Fitting a minibinder to a RelE/ParE family toxin

The chemical problem at this site was to cover a few nonpolar side chains while satisfying the positive and negative charges crowded around them. The target was a bacterial RelE/ParE family toxin from a type II toxin-antitoxin system, and the binder was a 73-residue protein presenting a four-stranded sheet. All structures and changes in binding described here were predicted, and none was measured.

Target sequence: MTYRVEVSRSAARAFERAPKADRLRLERAVDALSKNPRPPGKLVKAIQGSKDAFLRMRVGNCRLTYEVDDTNRMVLILGIIHRKDLEEWLRQRH

Starting binder: DDRVIALIASNGVLLVYIYWKKDKNGELKAVVEVVKISKSDETKREFFSFDTKEEADKLAEEFVEAFRRAARQ

Structure prediction before any mutation:
């Protein structure tokens, strides 16, 4: 069963700006999430004090942050962030 | 509300952005921005403007369906 993938505007723009090698890795990651949004061996972290629970996936030097809505069979990609910028991104969501 | 549709398939990537933007006369238009990234990493970008969100959503769905149909061939 596959999940529909939606992308935030900022994540879509980050995808466009990414170098080709990173974009290819992100494409594979998104395809994998549509087939299994909770792959084994991936770091899943709920941030205390966060408005929403979300998941993180390592994709090369980038982190893909997303939410899963099992009721609607949907994955919402919230961000595509270089690992050095992740702490800033998380801080801005609180 | 602004939205993005993203499709990744064997024929490339389609991103469809739908948002409001003021035109030169200050009137709010519903914009559909269509981005196609080919397998060879070439990017093509097109913009379409409508008076209503319904018209914009309809065009966006037409691009989505055309992309899916092309990906199955």
């Amino acid at each position: 069963m596959t999940y529909r993938v939606e992308v935030s505007r900022s994540a879509a723009r980050a995808f466009e700006r990414a170098p080709k090698a990173d974009r290819l890795r992100l494409e594979r990651a998104v395809d994998a999430l549509s087939k299994n949004p909770r792959p084994p061996g991936k770091l899943v972290k709920a941030i205390q004090g966060s408005k929403d629970a979300f998941l993180r996936m390592r994709v090369g030097n980038c982190r893909l942050t997303y939410e899963v809505d099992d009721t609607n069979r949907m994955v919402l990609i919230l961000g595509i962030i270089h690992r050095k910028d992740l702490e800033e991104w998380l801080r801005q969501r609180h | 509300d602004d939205r993005v549709i993203a499709l990744i398939a064997s024929n490339g990537v389609l991103l469809v952005y739908i948002y409001w933007k003021k035109d030169k006369n200050g009137e709010l238009k519903a914009v559909v921005e269509v981005v196609k990234i080919s397998k060879s990493d070439e990017t093509k970008r097109e913009f379409f403007s409508f008076d209503t969100k319904e018209e914009a959503d309809k065009l966006a769905e037409e691009f989505v369906e055309a992309f899916r149909r092309a990906a199955r061939q």

The toxin offered a strand containing Val7 and a helical surface carrying Arg9, Ala12, Arg13, Phe15, Glu16, Lys20, Arg23, Glu27 and Val30. Each mutant was made from, and compared with, the working design, meaning the best binder so far.

The first mutant combined Y17D and R45Y. Binder Tyr17 had lain against toxin Arg9, Ala12, Arg13 and Glu16, hydrogen bonding to Glu16 and the Ala12 backbone, while Arg45 paired with Glu16 close to the like charge of Arg13. The predicted hold became far looser, and no reliable complex emerged. Both partners of Glu16 had been replaced together, so neither mutation could be blamed alone.

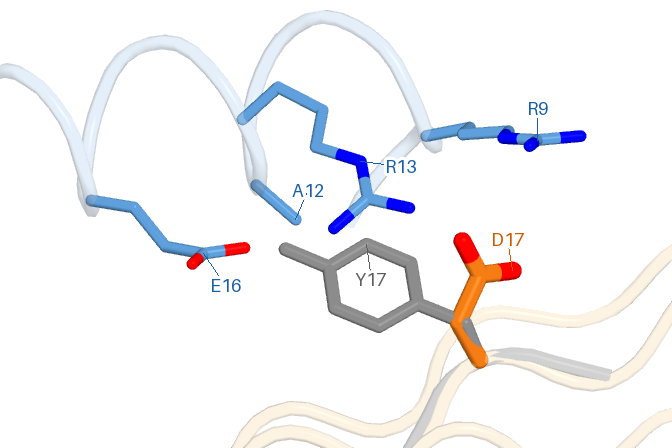
Y17D laid onto the working design's pose near toxin Arg9, Ala12, Arg13 and Glu16, with the old side chain gray, the new one orange and target residues blue. Here and below, any dashes link polar atoms that lie close in one sampled model; the text goes by what most predictions agree on, which may be fewer bonds.

Next came I37K and D41Y. Binder Ile37 had packed against toxin Phe15, and Asp41 had touched Lys20 and formed a salt bridge with Arg23. Predicted affinity fell steeply, leaving no trustworthy pose. Putting a charge beside an aromatic patch and removing an acid from a basic one could each have been costly.

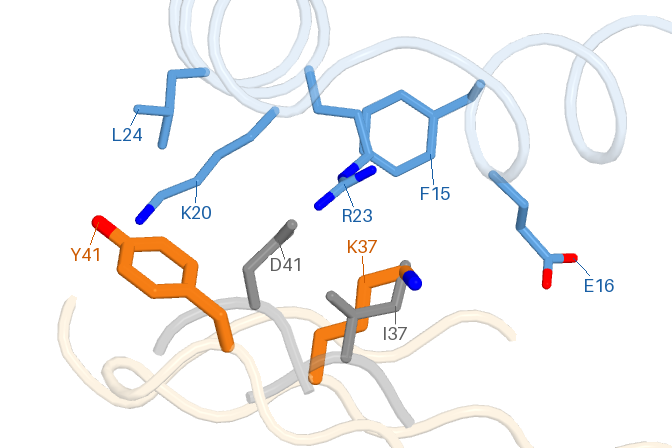
I37K and D41Y with toxin Phe15, Glu16, Lys20, Arg23 and Leu24.

I8V, S10P and R72A followed. Of the original binder residues, only Ile8 had steady contacts, with toxin Glu27 and Val30. In silico, affinity stayed about the same, and the starting binder was retained. Valine reached the same partners, suggesting that the extra carbon of isoleucine was dispensable. Binder Asp2 also gained a backbone hydrogen bond to toxin Arg9.

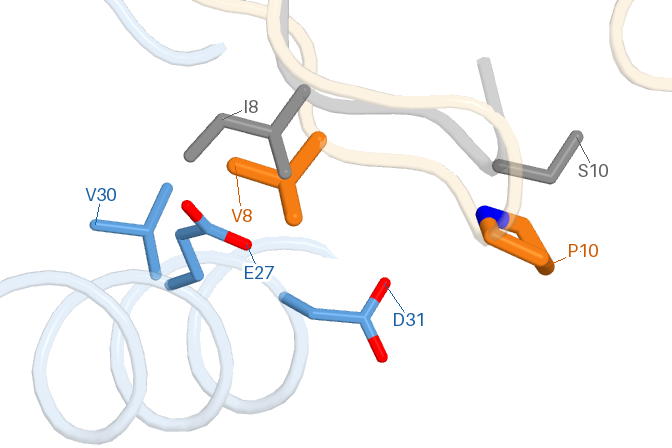
I8V and S10P with toxin Glu27, Val30 and Asp31.

V35P altered a residue in the binder's third strand that had rested on toxin Glu16. The modelled interface weakened drastically, and the binder could not be placed with confidence. Proline lacks the backbone NH used in strand pairing, so it probably disturbed the sheet itself.

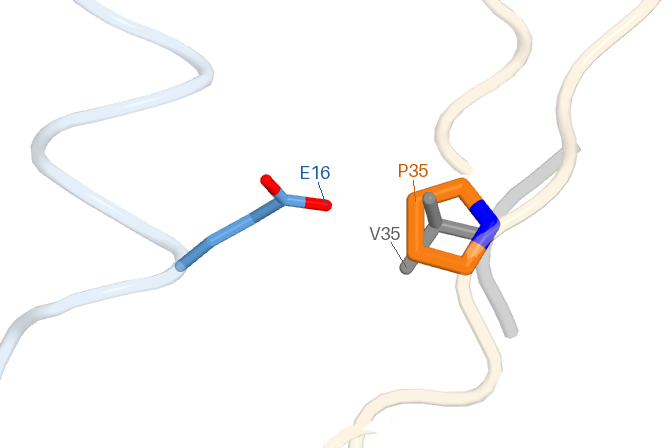
V35P beside toxin Glu16.

Another mutant carried V4I, E33K and D41G. Binder Val4 had nestled among toxin Val7, Arg9 and Ala12, while Glu33 and Asp41 paired with Arg13 and Arg23, respectively. This binder was predicted to grip far worse and had no dependable pose. Losing both acids and setting a lysine near Arg13 offered a likely explanation, although the bulkier residue at position 4 may have contributed.

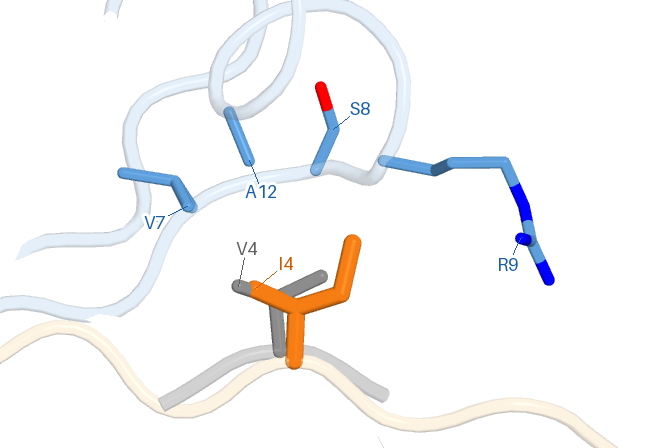
V4I with toxin Val7, Ser8, Arg9 and Ala12.

D2Y and E33Q replaced the binder acids that formed salt bridges with toxin Arg9 and Arg13, respectively. The computed hold was plainly looser. Tyr2 packed against Arg9, but Gln33 made no lasting contact. Binder Tyr17 also lost its packing on both arginines, and Tyr19 lost Arg9. The acids may have helped hold these flexible side chains against the tyrosine rings.

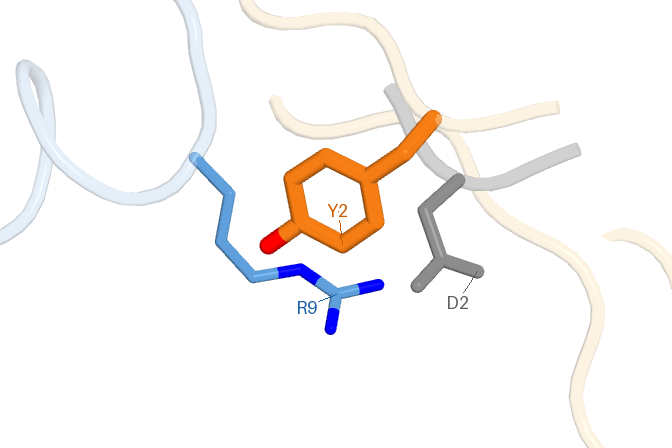
D2Y beside toxin Arg9.

I8V and Y17D were then combined with R45K. Binder Ile8 had touched toxin Glu27 and Val30, Tyr17 had spanned Arg9 to Glu16, and Arg45 had paired with Glu16. Predicted affinity declined clearly. Val8 kept its contacts, Lys45 kept the salt bridge, and binder Ala6 gained a backbone hydrogen bond to toxin Val5. Asp17, however, made only a salt bridge to Arg9, which binder Tyr19 no longer touched. One ion pair was probably poor compensation for a broadly packed ring.

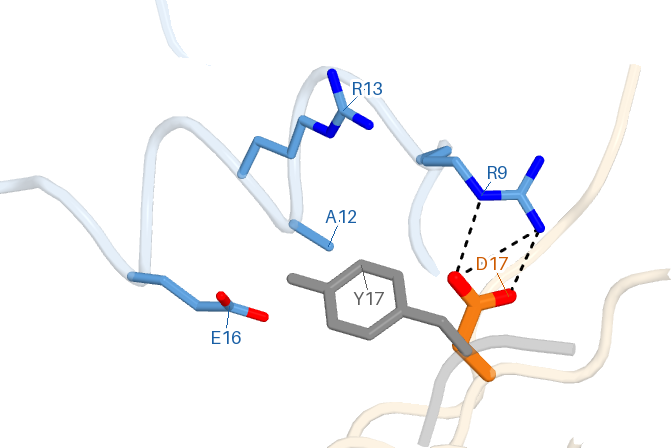
Y17D with toxin Arg9, Ala12, Arg13 and Glu16.

V4E, Y17V and V35L changed the binder residues covering the toxin from Val7 through Ala12 to Glu16. The calculation indicated much lower affinity and gave no credible complex. A carboxylate in the snug site of Val4 and the loss of the Tyr17 ring were both plausible causes, and the effect of leucine could not be separated from theirs.

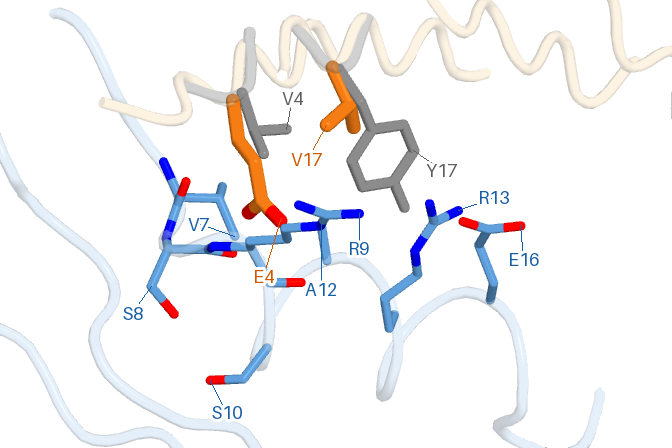
V4E and Y17V laid onto the working design's pose, with toxin Val7 through Ser10, Ala12, Arg13 and Glu16.

V64A shortened a residue in the binder's helix that had no steady contact with the toxin. The model indicated a stronger interface, and this mutant became the working design. Ala64 made no contact either, so the contacts did not explain the gain. Alanine favors helices more than valine does, which might have helped the fold.

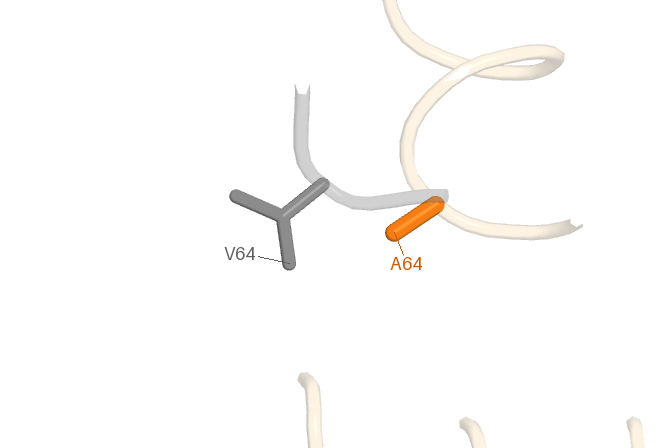
V64A, with no toxin residue near enough to draw.

Y17Q, made alone, replaced the binder tyrosine that covered toxin Arg9, Ala12, Arg13 and Glu16. The predicted grip was far worse, with no convincing pose. Glutamine can hydrogen bond but has no broad, flat face. With aspartate and valine also appearing only in poorer mutants, the tyrosine's combination of ring and hydroxyl seemed to be what mattered.

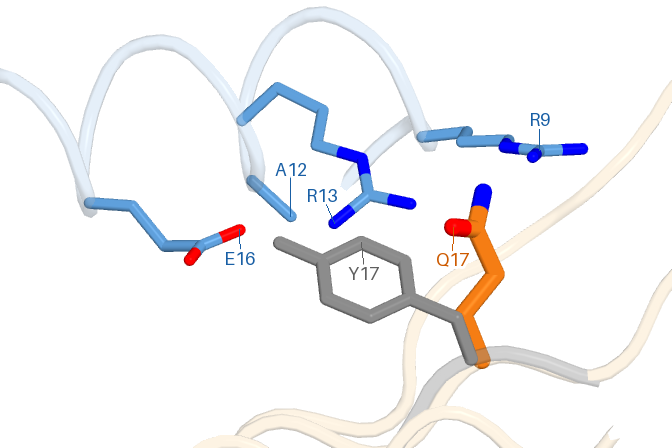
Y17Q laid onto the working design's pose near toxin Arg9, Ala12, Arg13 and Glu16.

A6E and K53E came next. Binder Ala6 had only grazed toxin Val7, and Lys53, in the helix, had no steady contact. The modelled hold loosened severely, and no arrangement of the two proteins was reliable. Burying a charge near toxin Val7 and Phe15 was the likelier cause, though it was not tested alone.

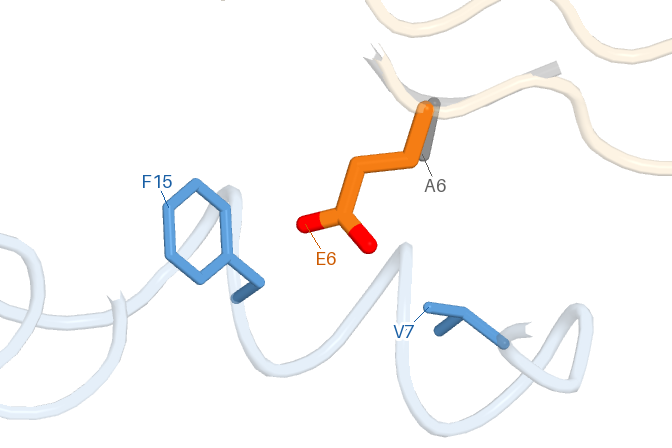
A6E laid onto the working design's pose near toxin Val7 and Phe15.

V16I, A71G and R72E changed binder residues that made no persistent contact with the toxin. Predicted affinity hardly departed from that of the working design, which stayed in place. The replacements also remained off the interface, which probably explained the tolerance.

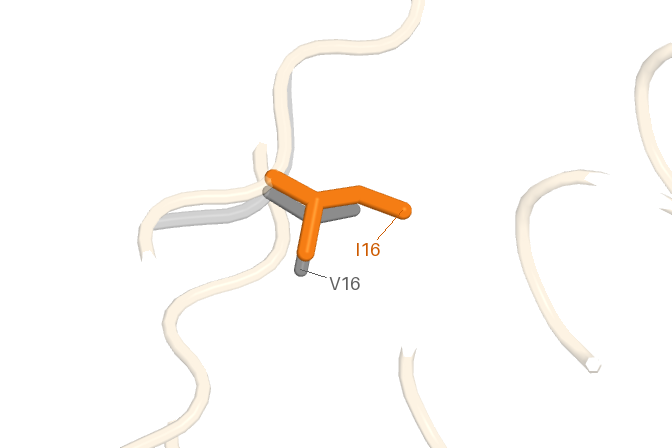
V16I, with no toxin residue close enough to show.

A30V was paired with K39R. Binder Ala30 had no steady contact, and Lys39, in a loop, had a backbone-mediated hydrogen bond with toxin Lys20. In silico, affinity rose, and both mutations entered the working design. Arg39 traded that hydrogen bond for a salt bridge with toxin Glu27, while the new valine stayed off the interface. The reach and forked tip of arginine plausibly accounted for the gain, though the pair was never separated. The improvement came even with binder Glu33 now near the like charge of toxin Glu16.

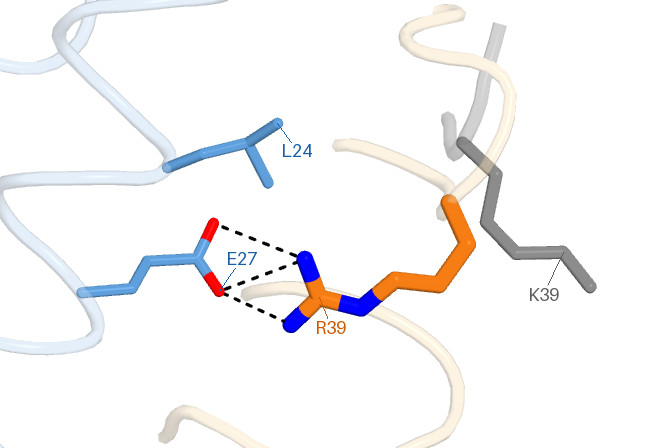
K39R with toxin Leu24 and Glu27.

A6M, I8V and E46Q were then introduced together. At this stage binder Ala6 packed on toxin Val7, Ile8 touched Glu27, and Glu46 had no steady partner. The modelled interface strengthened, and all three were carried forward. Met6 reached toxin Val7, Phe15 and Val30, and Val8 touched Glu27 and Val30. Binder Val4 regained packing on Val7, Glu33 was no longer close to Glu16, and Gln46 stayed off the interface. Methionine probably filled nonpolar space that alanine had left empty, consistent with the poor showing of the Glu6 mutant, but its share could not be isolated.

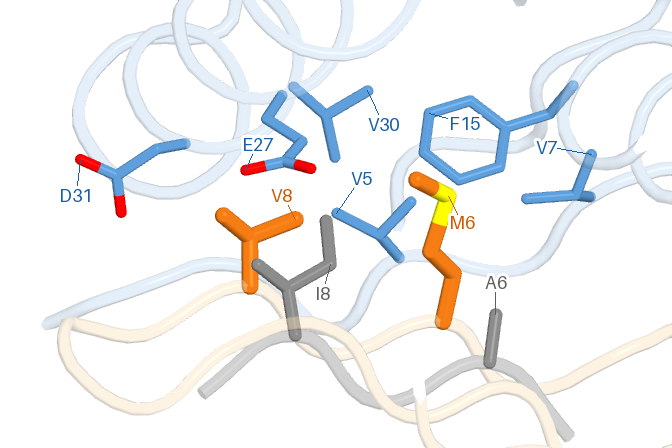
A6M and I8V with toxin Val5, Val7, Phe15, Glu27, Val30 and Asp31.

R45K was tested alone, replacing the binder arginine that paired with toxin Glu16 near Arg13. The predicted grip was about the same, and arginine was kept. Lysine reproduced both the salt bridge and the like-charge approach, while binder Glu33 again came near Glu16. Either base seemed adequate, which pointed further toward Y17D as the liability in the earlier mutant containing both.

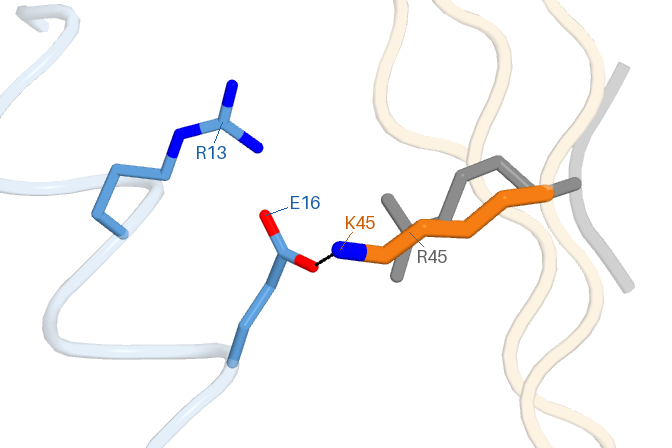
R45K with toxin Arg13 and Glu16.

V4S was combined with R45L. Binder Val4 had packed on toxin Val7, Arg9 and Ala12 and shared a backbone hydrogen bond with Val7, while Arg45 paired with Glu16. The computed hold was far looser, and no secure pose was found. Serine offered little nonpolar surface and leucine no charge, so either could have been responsible.

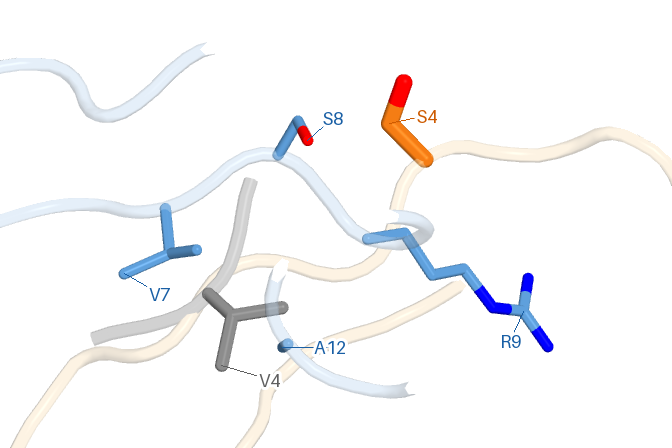
V4S laid onto the working design's pose near toxin Val7, Ser8, Arg9 and Ala12.

The best design therefore carried A6M, I8V, A30V, K39R, E46Q and V64A. It was predicted to bind far better than the starting binder, with a confidently modelled interface.

Final binder: DDRVIMLVASNGVLLVYIYWKKDKNGELKVVVEVVKISRSDETKRQFFSFDTKEEADKLAEEFAEAFRRAARQ

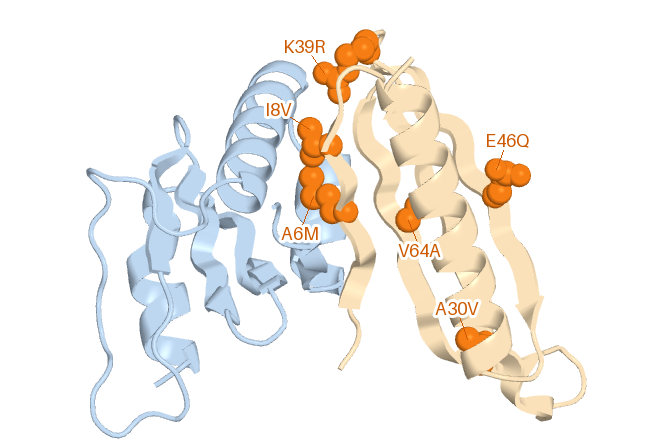
The final complex, with the toxin pale blue, the binder pale orange and side chains that differ from the start as orange spheres.

The predictions favored a nonpolar first strand in the binder, with Val4 against toxin Val7 and Ala12, Met6 reaching Val7, Phe15 and Val30, and valine or isoleucine at position 8. Binder Val13 and Ile37 completed the cover over Phe15, and Leu15 and Val35 rested on Glu16. The clearest side-chain preference was for binder Tyr17, lying across the toxin helix and hydrogen bonding to Glu16.

Around this core, the models favored complementary charges, although most were tested only in combination. Binder acids at positions 2, 33 and 41 met toxin Arg9, Arg13 and Arg23, Arg39 met Glu27, and arginine or lysine at 45 met Glu16. The predictions argued against replacing Tyr17 or putting proline at binder position 35 and, less directly, against polar or charged residues at 4, 6 and 37 and the removal of those charge pairs.